# A Nanobody at the Surface of Rof

The target, the transcriptional antiterminator Rof from Pseudomonadota: MIAGGAYQPIACAQHERLEFAVLRRIPLWLHYLAEDGQEHEASVMPLDVQTRQSGEWLVMRYADGSTGELRLDHLQYFEERPSAGGSDKI

The starting nanobody: QVQLQESGGGLVQAGGSLRLSCAASGSIGDVKIYGWYRQAPGKEREFVAAIARSNYTGYADSVKGRFTISRDNAKNTVYLQMNSLKPEDTAVYYCAVVSLRNRTYMYWGQGTQVTVSS

A model of the two together, with the target as the first chain:
């Protein structure tokens, strides 16, 4: 749990990877710390990376079609998982 | 307000090369990401390449190894070197400036036609 809720920026290289995954429409496999204090894993389509007053956020779509948001300092690990046939389309 | 002007398109035989340029002007500040996209008739616009301020690059699988994106920050210009062109590369090519601050916004140019004849 992040004490006080203050955002701690992630490494620039990781931020760039996320931004490019959004642009390329590459699915991600995520490990993250959820609001309930539990660790979760999910396959998501990254939709946007946003800078807000509260920090930096990943906006994403889950496999069931629902959307979610994750503050980037709660993201523990991710990897790009491009699918066969590509999704480079807008 | 961002203005993007592409140039360098044209007609070329398969196996040939073209170099596209895109000059950005207006209220652009420090551009984080330039991109190139393309749209063939009857198809959706697709990602081609992007380059970050750090010079980190990404390419669509269909162009990797043949196309090279680069940028000149002093001139606010992005380039796309296209080698080993194929008829399936025929499309209108669009320059983009990508903002990821509060939400993903793309500012688009008018496009430049690239036609690759067999």
């Amino acid at each position: 749990m992040i004490a006080g809720g203050a955002y701690q920026p992630i490494a620039c290289a990781q931020h760039e990877r996320l931004e490019f995954a959004v642009l390329r429409r590459i699915p991600l496999w995520l490990h993250y710390l959820a609001e309930d204090g539990q660790e979760h894993e999910a396959s998501v389509m990254p939709l946007d990376v946003q800078t807000r007053q509260s920090g930096e956020w990943l906006v994403m779509r889950y496999a069931d079609g629902s959307t979610g948001e994750l503050r980037l300092d709660h993201l523990q690990y991710f990897e790009e998982r491009p699918s066969a046939g590509g999704s480079d389309k807008i | 307000q961002v203005q993007l002007q592409e140039s360098g398109g044209g007609l070329v035989q398969a196996g040939g090369s073209l170099r596209l340029s895109c000059a950005a002007s207006g209220s652009i500040g420090d551009v984080k990401i330039y991109g190139w996209y393309r749209q063939a008739p009857g198809k959706e616009r697709e990602f081609v390449a992007a380059i970050a301020r750090s010079n980190y690059t990404g390419y669509a699988d269909s162009v990797k190894g043949r196309f090279t994106i680069s940028r000149d920050n002093a001139k606010n210009t992005v380039y796309l070197q296209m080698n080993s062109l194929k008829p399936e590369d025929t499309a209108v090519y669009y320059c983009a400036v990508v903002s990821l601050r509060n939400r993903t916004y793309m500012y688009w140019g008018q496009g430049t036609q690239v036609t690759v004849s067999s």

## The site

The nanobody lay across a target helix on which the hydrophobic Phe20 and Leu23 sat among the charged Glu16, Glu19 and Arg24. CDR1 and CDR2 faced this helix, CDR3 also reached a neighboring target strand bearing Asp48 and Gln50, and the framework met target Arg24 and Ile90.

Residues are numbered sequentially along each chain, without an antibody numbering scheme. Each candidate was compared with the reference, the best design up to that point. All structures, gains, losses and neutral effects described here were computed rather than measured.

## The hydrophobic face of the helix

The first candidate was Y56V/V98L/T104N. In CDR2, Tyr56 had rested against target Glu16 and Phe20; in CDR3, Val98 had met target Leu23 and Thr104 had hydrogen-bonded to target Asp48. When these edits were introduced, predicted binding declined sharply. No reliable pose emerged, and the loss could not be assigned to any one edit.

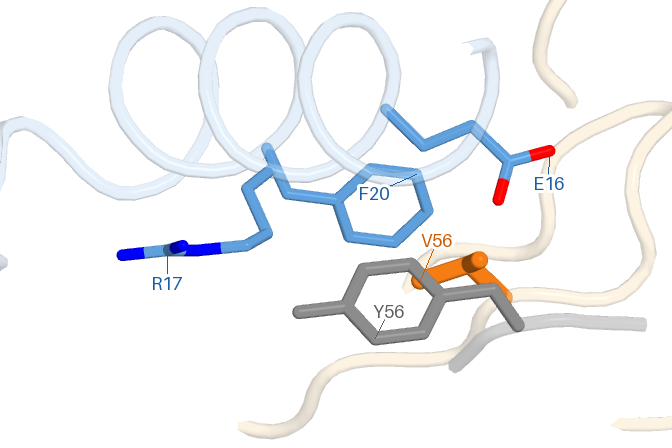
Y56V laid onto the earlier design's pose near Glu16, Arg17 and Phe20, with the old side chain gray, the new one orange and target residues blue. The close-ups each come from a single predicted structure, whose polar contacts are dashed; the description keeps to bonds found in a majority of the models.

Next, V98Y alone replaced the small side chain against target Leu23 with an aromatic ring. This variant was predicted to be a much weaker binder. Its placement was uncertain, though the ring may have lacked room among its neighbors.

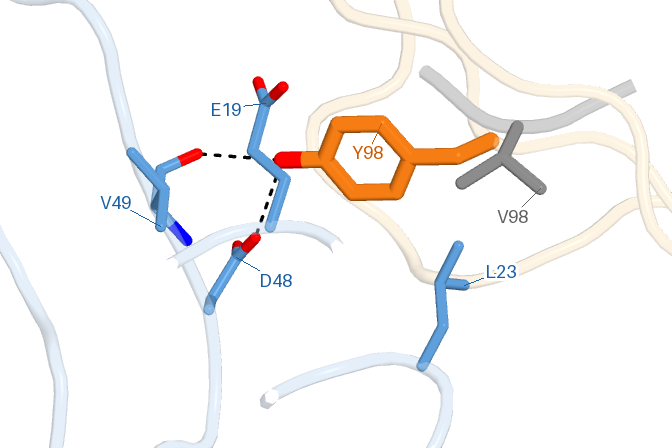
V98Y with target Glu19, Leu23, Asp48 and Val49.

Y56T exchanged the ring lying over target Glu16 and Phe20 for a short hydroxyl-bearing side chain. It seemed strongly unfavorable to predicted binding. No dependable complex was obtained; the starting design may have relied on the ring to cover Phe20.

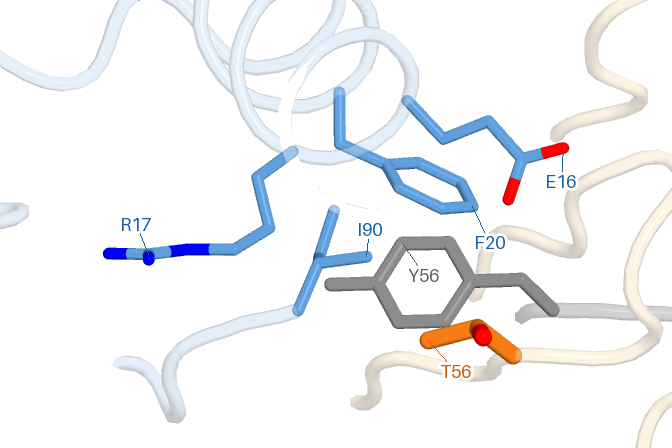
Y56T with target Glu16, Arg17, Phe20 and Ile90.

## The acidic flank

L100S removed a CDR3 leucine that had leaned on target Glu19. With this edit, the nanobody was expected to bind better, and the candidate became the reference. Ser100 made no lasting contact, but the binder's Asn102 gained a backbone hydrogen bond with target Thr51. A small polar residue probably suited the acidic surroundings and let the loop settle against the strand.

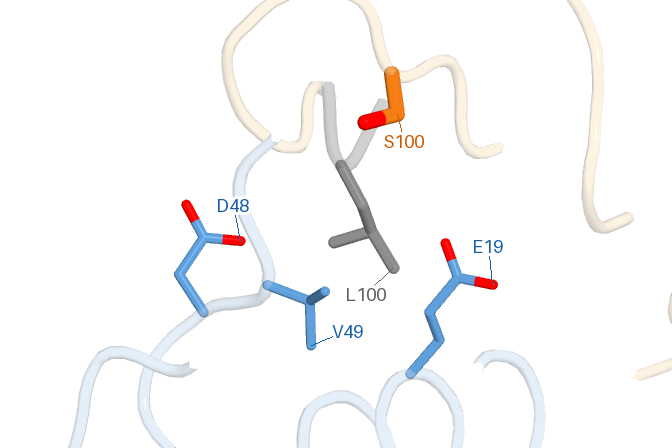
L100S with target Glu19, Asp48 and Val49.

K32G/S54Y/Y59F altered CDR1 Lys32, which formed a salt bridge with target Glu19, and CDR2 Ser54 and Tyr59, which hydrogen-bonded to target Glu16 and grazed target Arg24, respectively. The computed consequence was a large loss. The binding mode was unresolved, and the removal of partners for both glutamates offered a plausible explanation.

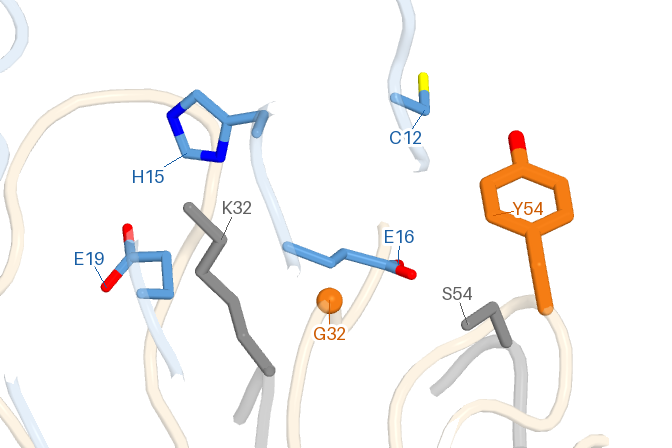
S54Y and K32G with target Cys12, His15, Glu16 and Glu19.

## CDR2 and CDR3 around Phe20 and Leu23

Y56S/Y59S/V98R changed Tyr56, then against target Glu16, Arg17 and Phe20, along with Tyr59 at the edge of target Arg24 and Val98 on target Leu23. When these edits entered the reference, predicted binding declined. No trustworthy pose was found. Stripping two rings while placing a charge beside leucine may have cost too much nonpolar contact.

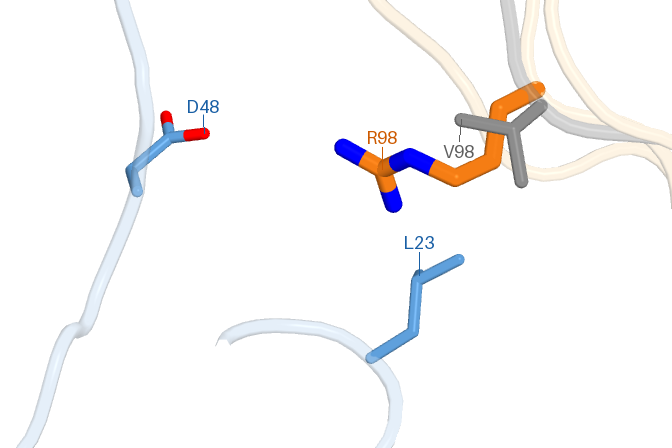
V98R laid onto the earlier design's pose near target Leu23 and Asp48.

V98Y was then tried in the Ser100 background, where Val98 still touched target Leu23. As a variant of this reference, it was predicted to bind far more weakly. The pose was again indeterminate, so shrinking residue 100 had apparently not been enough to accommodate the ring.

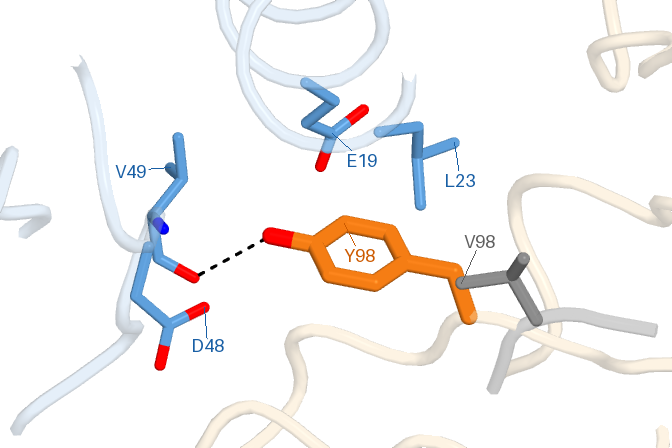
V98Y with target Glu19, Leu23, Asp48 and Val49.

G58Q added a side chain to a CDR2 glycine that only brushed target Phe20. The edit appeared unfavorable to modelled binding. Gln58 lay against target Phe20 and Arg24 and hydrogen-bonded to the latter, while the framework gained contacts with target Asp88 and Ile90. The binder's Tyr56 lost touch with target Glu16, but the contacts did not clearly explain the decline.

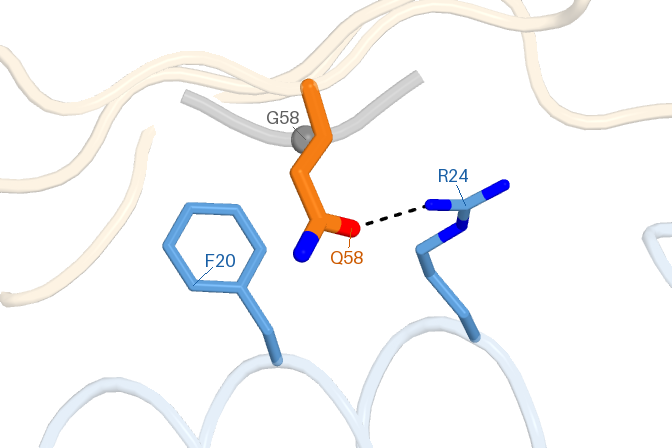
G58Q with target Phe20 and Arg24.

I51V/G58Q/M106I combined that edit with changes to CDR2 Ile51, which like Gly58 skimmed target Phe20, and CDR3 Met106, which rested on target Leu23. With all three made, the nanobody was expected to bind better, and they were carried forward.

Gln58 again met Phe20 and hydrogen-bonded to target Arg24, while Val51 and Ile106 touched the target only lightly. The framework gained contacts with target Lys89 and Ile90, although the contact of Tyr56 with target Glu16 and the bond from Asn102 to target Thr51 lapsed. Since G58Q alone had been unfavorable, the gain presumably required one or both of its companions.

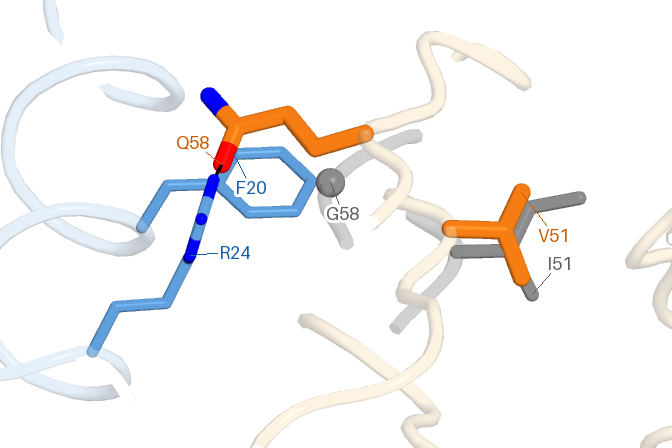
G58Q and I51V with target Phe20 and Arg24.

## CDR1 and its neighbors on the helix

I33V/I106V shortened CDR1 Ile33, which spanned target Glu19, Phe20 and Leu23, and Ile106, at the margin of Leu23. The predicted effect on complex formation was a loss. Val33 retained only Phe20, and Val106 remained marginal. Trimming both residues may have left Leu23 poorly covered in this background.

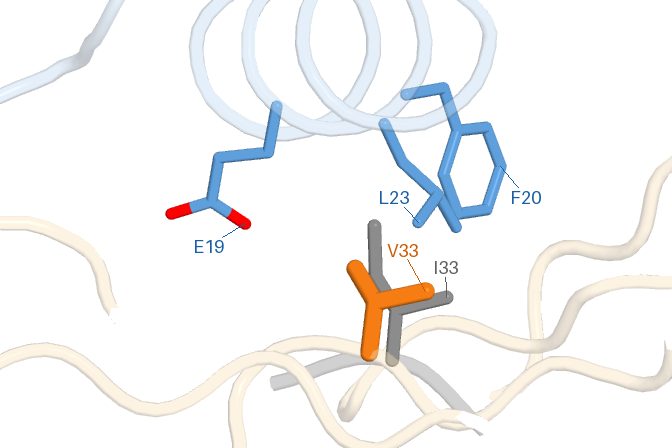
I33V with target Glu19, Phe20 and Leu23.

K32R/A50V/N102Q enlarged Lys32 against target Glu19, CDR2 Ala50 against target Phe20, and Asn102, which just reached target Gln50. When the three were introduced, computed binding fell steeply. No credible pose resulted. Crowding of Phe20 by valine was one possibility, but no edit was tested separately.

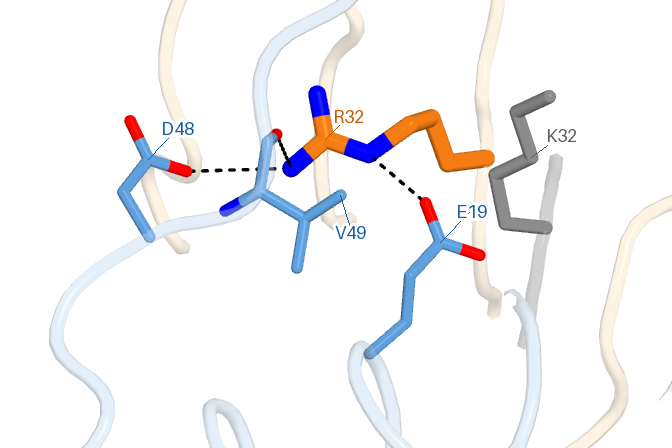
K32R with target Glu19, Asp48 and Val49.

## Between the helix and the strand

V98Y was next placed in the reference carrying I51V/G58Q/M106I, with Val98 still against target Leu23. This variant was predicted to be a stronger binder and became the reference. Tyr98 kept the Leu23 contact and added no other, so contacts alone did not explain the reversal. The intervening edits had evidently changed what the position tolerated, perhaps because replacing Met106 freed space beside Leu23.

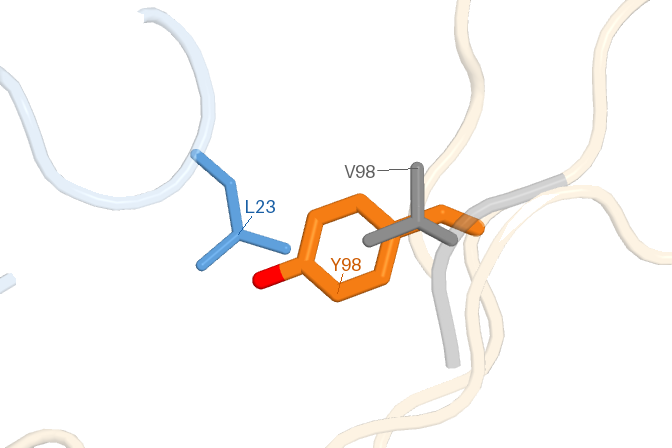
V98Y with target Leu23.

Y56T was also revisited, with Tyr56 now touching only target Phe20. In this setting it seemed favorable to predicted binding, and it was retained. Thr56 kept Phe20 and hydrogen-bonded to target Glu16. Elsewhere, the binder's Lys32 bonded to the backbone of target Val49, and its Ile106 reached target Val22. With Gln58 sharing Phe20 and Tyr98 in place, the ring at position 56 may have become dispensable, allowing a short hydroxyl side chain to serve the glutamate.

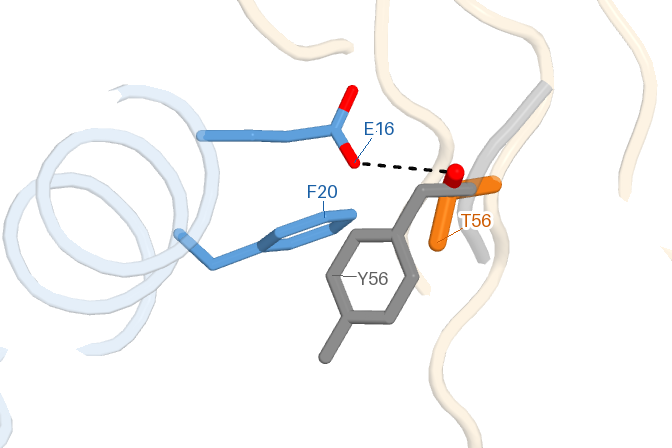
Y56T with target Glu16 and Phe20.

A50M/A52S/Y98R changed Ala50 on target Phe20, CDR2 Ala52 on target Glu16 and Phe20, and Tyr98. By then the tyrosine lay against target Glu19, Val22, Leu23 and Asp48, hydrogen-bonding to Asp48 and the Val49 backbone. With these edits, the nanobody was expected to bind far worse.

Met50 spread to target Leu23 and Arg24, and Ser52 bonded to target Glu16. Arg98 formed salt bridges with target Glu19 and Asp48 and kept the backbone bond, but gave up Val22 and Leu23. The binder's Lys32 lost its packing on Glu19 and its bond to Val49, and Ile106 lost Val22. The new charge pairs probably could not repay the lost hydrophobic contact, though crowding at position 50 may also have contributed.

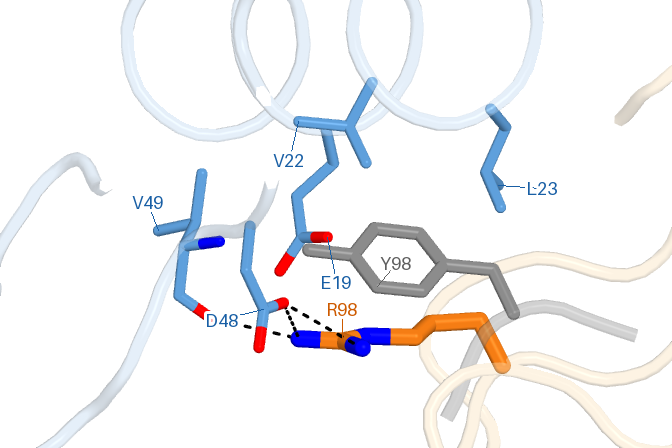
Y98R with target Glu19, Val22, Leu23, Asp48 and Val49.

V51L/T56K/Y98M replaced Val51 at the fringe of target Phe20, Thr56 on target Glu16 and Phe20, and Tyr98 between helix and strand. The modelled consequence was a loss. Leu51 made no persistent contact, and Lys56 only grazed target Ala13, Glu16 and Phe20. Met98 kept target Glu19, Val22 and Leu23 but not the hydrogen bonds to the strand. Gln58 gained contact with target Arg24 and Thr104 bonded to the target Val49 backbone, while Ile106 lost Val22. Removing the hydroxyls at positions 56 and 98 was a likely, though unisolated, cause.

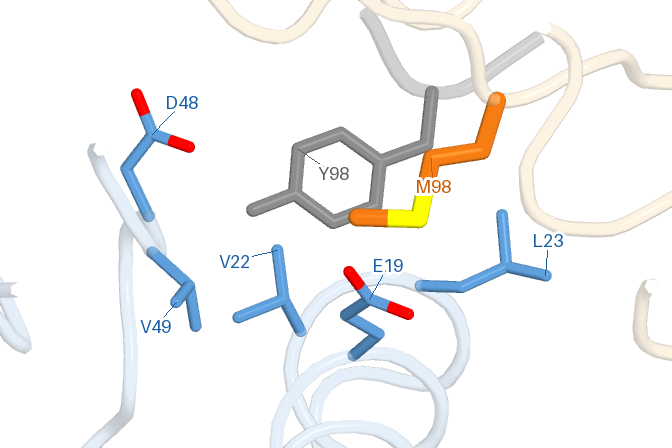
Y98M with target Glu19, Val22, Leu23, Asp48 and Val49.

## The base of CDR2 and the far side of CDR3

V51K put a charge in place of the valine that skirted target Phe20. When it was introduced, predicted binding dropped sharply. Lys51 found no stable partner on the target. Although Thr104 gained a backbone bond to target Asp48, Ala50 lost Phe20, and Lys32 lost its packing on target Glu19 and its bond to Val49. Position 51 usually points into a nanobody's core, so lysine probably disturbed the support beneath the binding loops.

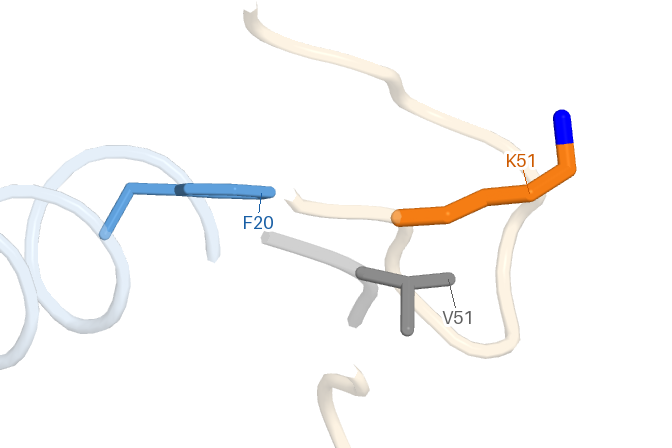
V51K with target Phe20.

Y105R changed a CDR3 tyrosine that had no consistent target contact. The variant was predicted to bind about as well as the reference and was not adopted. Arg105 also stayed unengaged, and framework Phe47 lost a backbone bond with target Asp88. The side chain probably faced mostly solvent, where its identity mattered little.

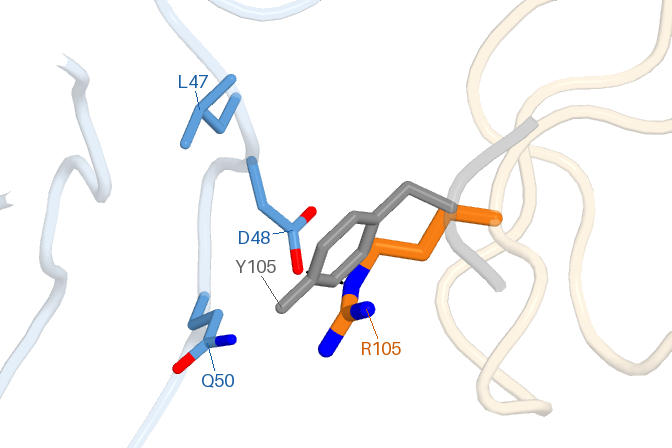
Y105R with target Leu47, Asp48 and Gln50.

I33V/T104Q shortened Ile33, on target Glu19, Phe20 and Leu23, and replaced Thr104, by then without a regular partner. The pair appeared favorable to predicted binding and became the reference. Val33 held all the isoleucine's contacts, unlike in I33V/I106V, while Gln104 stayed free. The binder's Ser100 gained a hydrogen bond to the backbone of target Val49, and its Tyr105 settled against target Leu47. CDR3 may have seated more closely on the strand, but neither edit could be credited alone.

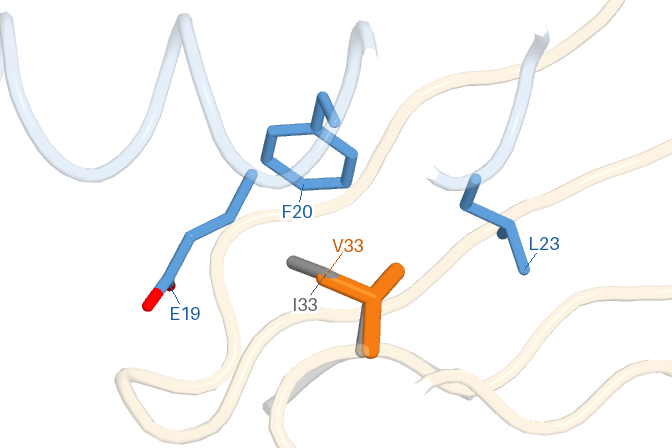
I33V with target Glu19, Phe20 and Leu23.

## The assembled interface

The best design overall carried I33V/I51V/Y56T/G58Q/V98Y/L100S/T104Q/M106I. It was predicted to bind far better than the starting nanobody, with a confidently modelled interface.

Its sequence: QVQLQESGGGLVQAGGSLRLSCAASGSIGDVKVYGWYRQAPGKEREFVAAVARSNTTQYADSVKGRFTISRDNAKNTVYLQMNSLKPEDTAVYYCAVYSSRNRQYIYWGQGTQVTVSS

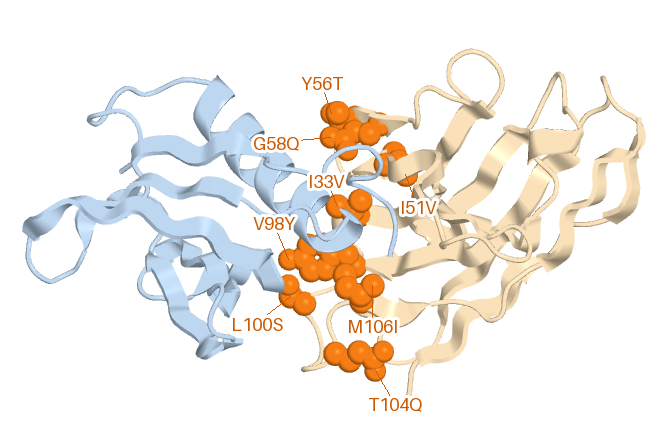
The whole final complex, with the target pale blue, the binder pale orange and side chains that differ from the start as orange spheres.

## What Rof asked of a binder

The predictions favored a compact, largely nonpolar cover for target Phe20 and Leu23, supplied by the binder's Val33, Ala50, Ala52 and Ile106, with an aliphatic residue at position 51 behind them. Around this center they favored polar partners: Lys32 for target Glu19, Ser54 and Thr56 for target Glu16, and Gln58 for target Arg24. Framework Glu44, Phe47 and Trp108 extended the interface to the target loop from Asp88 to Ile90.

Toward the strand, the predictions favored tyrosine at position 98, whose ring covered target Val22 and Leu23 while it hydrogen-bonded to Asp48 and Val49, and a small polar residue at position 100. Both Tyr98 and Thr56 depended on their surroundings, helping only in designs that already carried I51V/G58Q/M106I.

The clearest thing to avoid was lysine at position 51. On the weaker evidence of combined edits, the predictions also disfavored enlarging Ala50, removing the partners of the helix glutamates, and trading the ring at position 98 for methionine or for arginine, even when arginine brought new salt bridges.